The binder covered a largely helical surface on 2-amino-4-hydroxy-6-hydroxymethyldihydropteridine pyrophosphokinase, a folate-pathway enzyme, from Candidatus Pelagibacterales. Hydrophobic and polar side chains shared this surface, which extended onto neighboring loops and strands. All structures and changes in binding described here came from calculation, not experiment.

Target sequence: MKKQDILENQVKQSYLAIGSNLGNKITNIHIALSELKKNKIKIKKVSSHYLSKSWPNPLMPSFINIVIEIETILTPLELLEICNNIELKLGRVRLKKNAPRTCDIDIIDYDKKILNINSDKLIIPHPEMTKRNFVLLPLFEINRSWKHPESKINIVNLINSLSIKDLRSIKQI

Starting binder, a 76-residue minibinder: MDLSKFSVWDARVLVNPEEYDEALDLMTEEDFQEFKRLLGEKLAELQAEGVSEEDIRKGMREAAKEYAEKIIERHQ

Here is the predicted structure of the unmutated complex.
């Protein structure tokens, strides 16, 4: 085994879900992408935008969501900190203090690891992703071969488990 | 596209997004379950025939389109 192979940085593949339900939603998502790039995160793939209706509360605004594939040498906690800082920056710039966040950035998958860090501060894979059409459909668009790291269920089967209501409530735009 | 595993969302790409979305809006839950079953059976049939990947894609397109049209026509 060569020492050079041992010393090489390990680039990790990760998937982030980015969503917005307040203000100019597409602009908020584009700002989030720009901020990730400023933090030296290499964006490999970007899904189309998906418009979904809020449920079960129809008074909640609709969402626009994407999923992206990134490469990073950051640890999961370092990546989370960057994501949280971007969310905070977007909230302060676009809304009054104490306003709801205008952009959510979730770590969906990090290097196929199963992690529960700091007493549930960071749970990977995201525990609700298998029920969320607005995560599954954009993820499927950019990685058809994705498998849940814990259950080993492939994304095709996760999508085939969605109800017709889930499929009706979301459109690729 | 890996057609050895076919999702209900793949039909949207193969048929036509606008026609698929119209049919999906009209389907009952029972129709949707039948749609999924028919697509799975068609894929298995085509794979067992040993036809090319292109022919599998064409056959799946025709099956999905036929079902979508049946749903739309039923509601006219």
């Amino acid at each position: 085994m060569k020492k050079q192979d041992i010393l090489e940085n390990q680039v990790k593949q990760s998937y982030l879900a980015i969503g917005s339900n307040l203000g100019n939603k597409i602009t908020n998502i584009h700002i989030a992408l720009s901020e990730l790039k400023k933090n030296k995160i290499k964006i490999k793939k970007v899904s189309s935008h998906y418009l979904s209706k809020s449920w079960p509360n129809p008074l909640m605004p609709s969402f626009i969501n994407i999923v992206i594939e990134i490469e990073t040498i950051l640890t999961p906690l370092e990546l989370l900190e960057i994501c949280n800082n971007i969310e905070l920056k977007l909230g302060r710039v676009r809304l009054k203090k104490n306003a709801p966040r205008t952009c959510d950035i979730d770590i969906i998958d990090y290097d196929k690891k199963i992690l529960n860090i700091n007493s549930d501060k960071l749970i990977i894979p995201h525990p609700e992703m298998t029920k969320r059409n607005f995560v599954l459909l954009p993820l499927f668009e950019i990685n058809r071969s994705w498998k849940h790291p814990e259950s080993k269920i492939n994304i095709v089967n996760l999508i085939n488990s969605l109800s017709i209501k889930d499929l009706r409530s979301i459109k690729q735009i | 596209m890996d057609l050895s595993k076919f999702s209900v969302w793949d039909a949207r790409v193969l048929v036509n997004p606008e026609e698929y979305d119209e049919a999906l809006d009209l389907m009952t839950e029972e129709d949707f379950q039948e749609f999924k079953r028919l697509l799975g059976e068609k894929l298995a049939e085509l794979q067992a025939e040993g036809v090319s990947e292109e022919d599998i894609r064409k056959g799946m397109r025709e099956a999905a389109k036929e079902y979508a049209e049946k749903i739309i026509e039923r509601h006219q």

The binder's N-terminal loop and first helix lay against target residues L137, F140, R144, N154, V156, N160 and L167. Its second and third helices met target residues N160, I164, L167, R168 and K171. Every substitution below was made in the binder, and each trial was built on and compared with the reference, the best design up to that point.

## Trial 1: N16G

N16G improved predicted binding and became part of the reference. This loop position had no lasting contact with the target as either asparagine or glycine, although binder S7 newly packed against target I159. Glycine allows backbone angles that other residues disfavor and may have eased the loop, but the contacts offered no direct explanation.

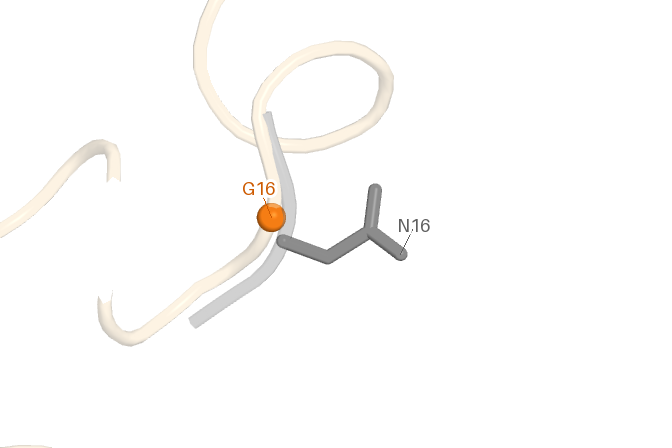
N16G, with no target residue near enough to draw; close-ups show old side chains in gray, new ones in orange and target residues in blue. The close-ups each come from a single predicted structure, whose polar contacts are dashed; only those that persist from model to model count as bonds in the text.

## Trial 2: S7N+L24F

S7N+L24F ranked far worse, and the binder could not be placed with confidence. In the reference, S7 had fitted against target F140 and I159, while L24 in the second helix had packed against target I164, L167 and R168. Both replacements were larger and may have crowded these sites, but their effects could not be separated.

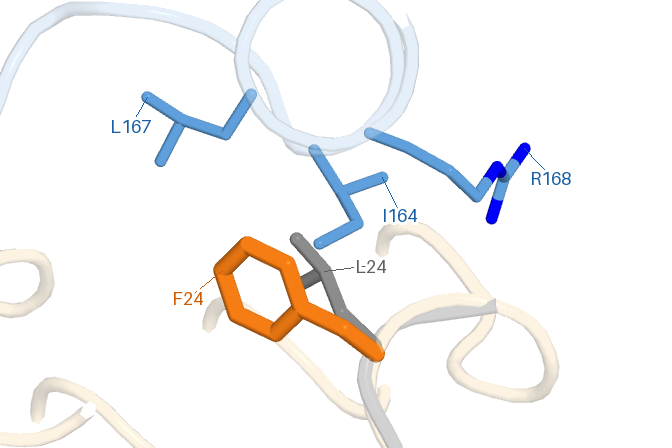
L24F beside target I164, L167 and R168.

## Trial 3: D25N+A68M

D25N+A68M gave a better predicted binder, and both substitutions were kept. D25, in the second helix, had only grazed target R168, whereas N25 hydrogen-bonded to it through the backbone. Position 68, in the fourth helix, stayed clear of the target. A backbone bond does not require asparagine, so the source of the gain was uncertain.

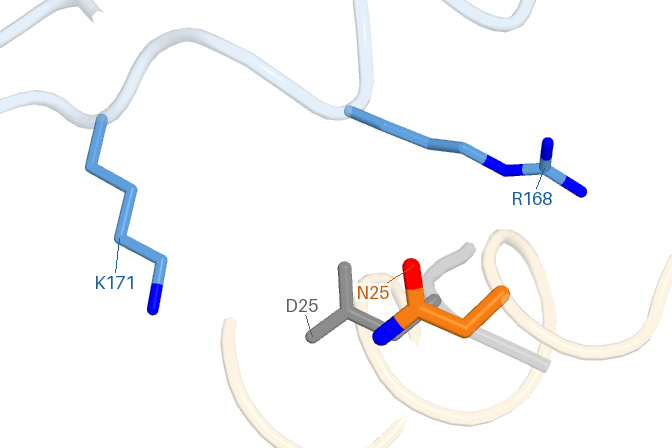
D25N with target R168 and K171.

## Trial 4: S7K+F32A

With S7K+F32A, predicted binding was much weaker, and no reliable complex emerged. F32 in the third helix had covered target I164 and L167, which alanine would be too short to do. Lysine also put a long, charged chain where S7 had sat against target F140, V156 and I159. Either could have disrupted the hydrophobic packing.

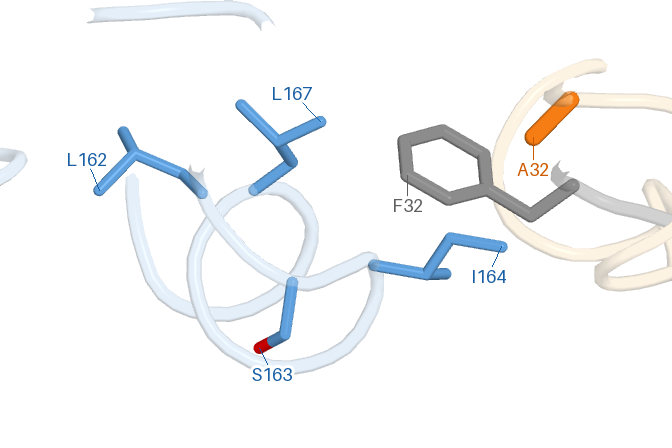
F32A with target L162, S163, I164 and L167.

## Trial 5: F6I+G40A

The calculation favored F6I+G40A, which became the reference. F6, in the N-terminal loop, had been only marginally in contact with target V156 and N160, while I6 made a backbone hydrogen bond to N160. Position 40 had no steady contact before or after, but alanine generally supports a helix better than glycine. A better-seated loop or a firmer third helix could have accounted for the result.

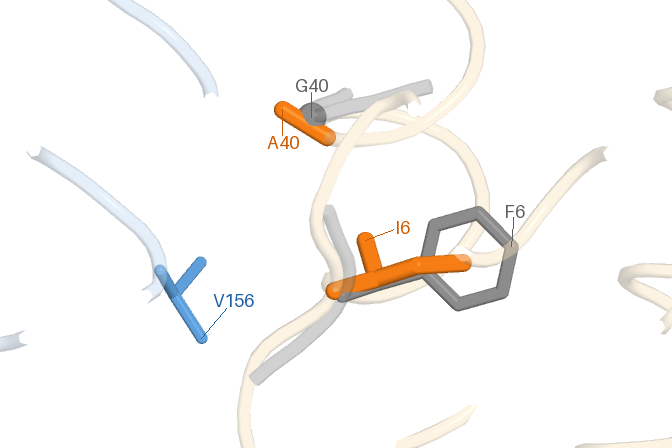
F6I and G40A, with target V156.

## Trial 6: V8I+W9Y

V8I+W9Y left predicted binding essentially unchanged and was not adopted. In the first helix, I8 retained valine's backbone hydrogen bond to target N160 and its packing on L167. Y9 covered target L137 and F140 as tryptophan had, but no longer reached Y50. Elsewhere, binder S7 lost target F140, and N25 regained its backbone bond to target R168, which had lapsed. Both conservative substitutions appeared to be tolerated.

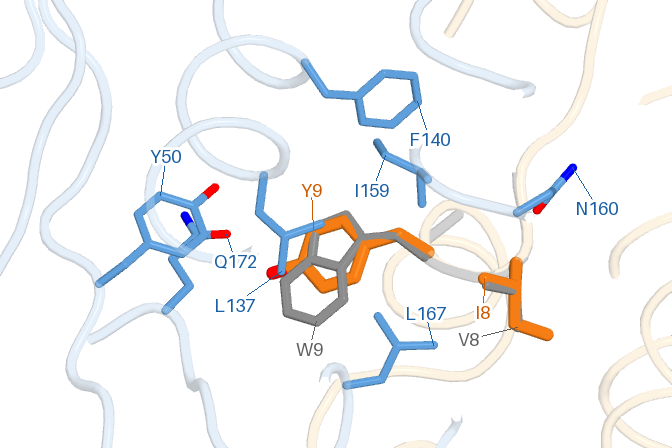
V8I and W9Y among target Y50, L137, F140, I159, N160, L167 and Q172.

## Trial 7: K5M+W9Y+H75N

K5M+W9Y+H75N ranked better, and all three were carried forward. Like lysine, M5 packed on target N154 and V156 and hydrogen-bonded to R144 through its backbone. Y9 again kept target L137 and F140 and gave up Y50, while position 75 stayed off the interface. Binder K36 added packing on target N160, and S7 and N25 changed as in trial 6. Removing a positive charge near R144 may have helped, though no substitution was tested alone.

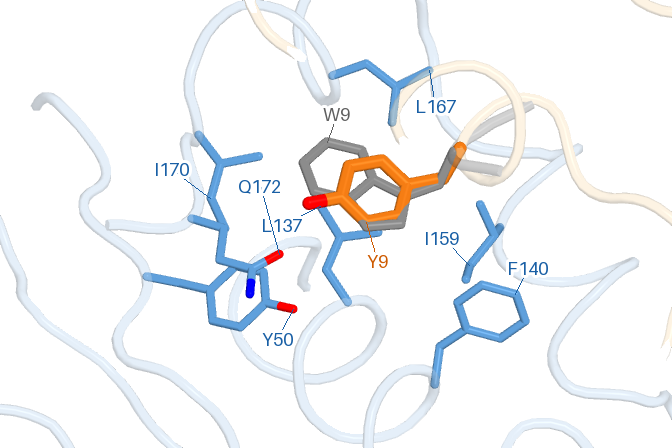
W9Y with target Y50, L137, F140, I159, L167, I170 and Q172.

## Trial 8: D2S+N25D

Predicted binding was about the same with D2S+N25D, so the reference stood. Near the N terminus, D2 had made a backbone hydrogen bond to target R144, which S2 merely brushed. D25 kept the backbone bond that N25 had made to target R168. This suggested that the bond at position 2 was dispensable and that asparagine had no clear advantage at 25.

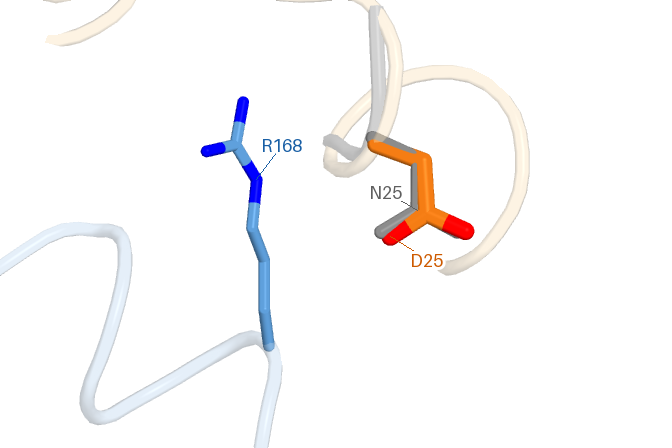
N25D next to target R168.

## Trial 9: M5E+N25D

M5E+N25D ranked level with the reference and was set aside. E5 preserved the backbone bond to target R144 and the packing on V156, and hydrogen-bonded to N154 where methionine had packed. D25 again bonded to target R168. Position 5 thus seemed to accept a long polar side chain as readily as a hydrophobic one.

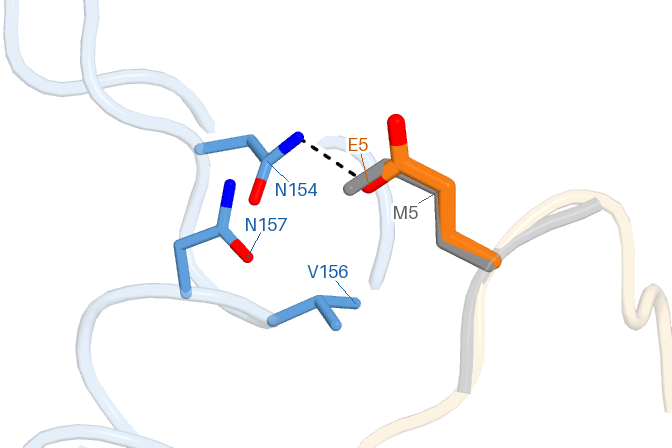
M5E with target N154, V156 and N157.

## Trial 10: Y9V+K36Y

Y9V+K36Y was a far poorer predicted binder, with no trustworthy binding geometry. The Y9 ring had spanned target L137 and F140, a reach that valine lacks. K36, in the third helix, had packed on target N160 and hydrogen-bonded to its backbone, which a rigid tyrosine might not reproduce. Either loss could have been responsible.

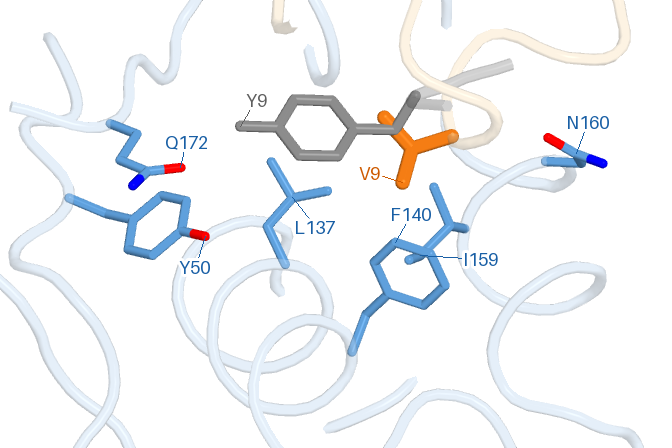
Y9V with target Y50, L137, F140, I159, N160 and Q172.

## Trial 11: M5S+Y9Q+N25D

The calculation strongly disfavored M5S+Y9Q+N25D. S5 kept the backbone bond to target R144 but lost the packing on N154 and V156. Q9 still touched target L137 and F140, though a polar amide is a poorer match for them than an aromatic ring. D25 only skimmed target R168 and K171, and binder L24 stopped packing on R168. Since N25D had been tolerated in trials 8 and 9, positions 5 and 9 were the likelier causes.

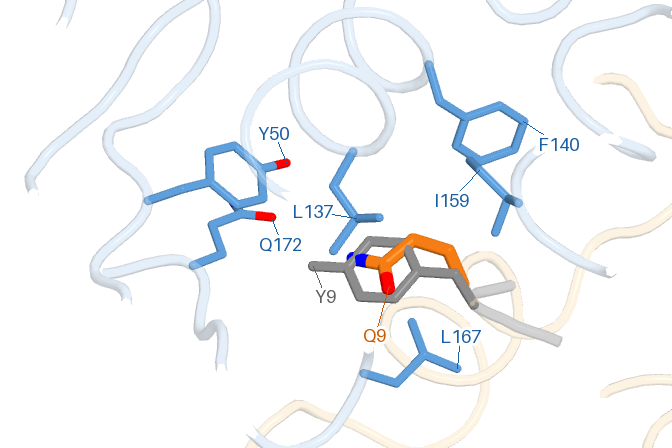
Y9Q with target Y50, L137, F140, I159, L167 and Q172.

## Trial 12: M5S+I6F+V8F

M5S+I6F+V8F greatly reduced predicted binding. S5 added a hydrogen bond to target R144 but again left N154 and V156. F6 and F8 both lacked the backbone bonds to target N160, although F8 packed on I159, N160 and L167. Binder S7, F32 and K36 lost packing on target I159, S163 and N160, respectively, while binder E29 gained a bond to the backbone of target I164. The added bulk may have shifted the binder, and the new contacts did not appear to compensate.

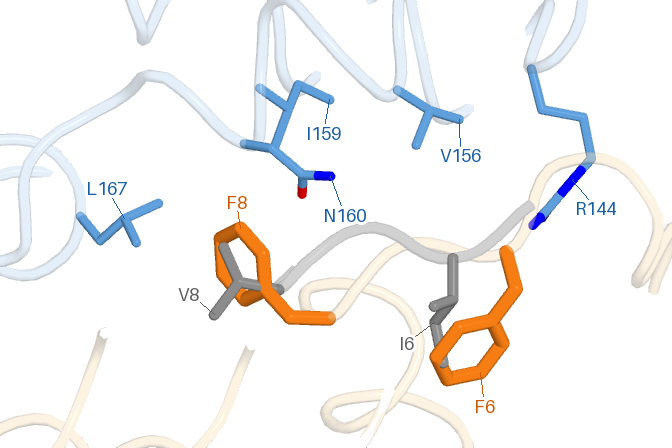
I6F and V8F with target R144, V156, I159, N160 and L167.

## Trial 13: I6L+N25F+M27Q

I6L+N25F+M27Q ranked much worse and left the binder's position uncertain. I6 had bonded to target N160, and N25 and the loop residue M27 to target R168, all through the backbone. New side chains could in principle preserve such bonds, so the substitutions may have altered the local shape that presented them. The contacts did not single one out.

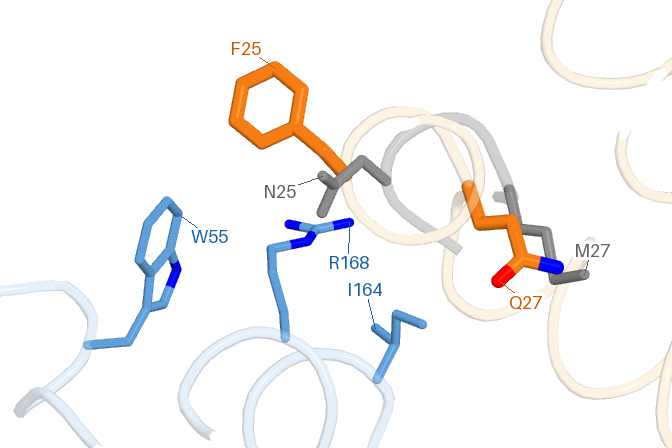
N25F and M27Q with target W55, I164 and R168.

## Trial 14: I6T+L24K

Predicted binding fell sharply with I6T+L24K, and no dependable pose was found. L24 had packed on target I164, L167 and R168, with a backbone bond to R168. Lysine would bring a positive charge onto hydrophobic residues and close to an arginine, a plausible penalty. Threonine may also have unsettled the backbone bond from position 6 to target N160.

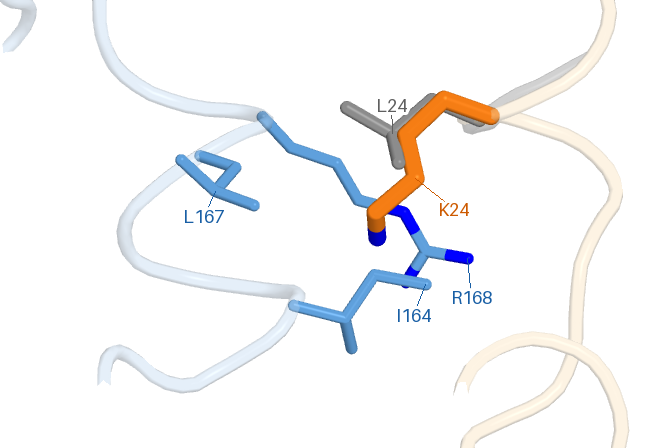
L24K, laid onto the earlier design's pose, with target I164, L167 and R168.

## Trial 15: L3F+D10L+T28D

L3F+D10L+T28D was heavily disfavored by the calculation. In the first helix, L10 kept the packing on target F140 and reached V156, but could not form the salt bridge that D10 had made with R144. F3 lost a faint contact with R144, and position 28 remained at the fringe of target I164. Binder M5, S7 and Y9 gained packing on target N157, N160 and I159, respectively. However, S7 left target V156, and the backbone bonds from M5 to R144 and I6 to N160 disappeared. Losing the salt bridge was a likely contributor, though it was not isolated.

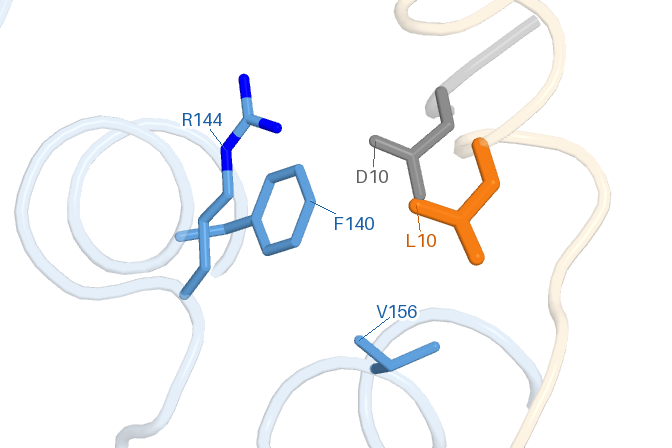
D10L with target F140, R144 and V156.

## Overall result

The best design came from trial 7 and carried K5M+F6I+W9Y+N16G+D25N+G40A+A68M+H75N. It ranked far better than the start, and its interface was predicted with confidence.

Final binder: MDLSMISVYDARVLVGPEEYDEALNLMTEEDFQEFKRLLAEKLAELQAEGVSEEDIRKGMREAAKEYMEKIIERNQ

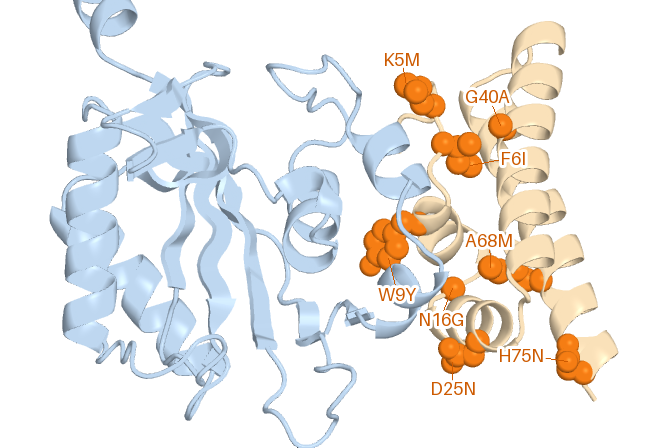
The final complex, with the target in pale blue, the binder in pale orange and side chains that differ from the start as orange spheres.

## What the target wanted

The predictions favored hydrophobic cover on neighboring patches of the target: an aromatic residue at binder position 9 against L137 and F140, and binder L24 and F32 against I164 and L167. A small serine at 7 fitted beside target V156 and I159, and valine or isoleucine suited position 8. Position 5 did best with a long side chain, methionine or glutamate, that reached target N154 and V156.

Polar contacts surrounded this packing in the favored design. Binder D10 paired with target R144, R12 hydrogen-bonded to target Q172, and K36 bonded to the backbone of target N160. The binder backbone engaged R144 from position 5, N160 from I6 and V8, and R168 from positions 24, 25 and 27, with either asparagine or aspartate acceptable at 25.

The calculation disfavored designs with larger residues at 7, phenylalanine at 8, valine or glutamine at 9, serine at 5, or replacements for I6, D10, L24, M27, F32 or K36. All of these came in combinations, so each is a caution and not an established individual effect.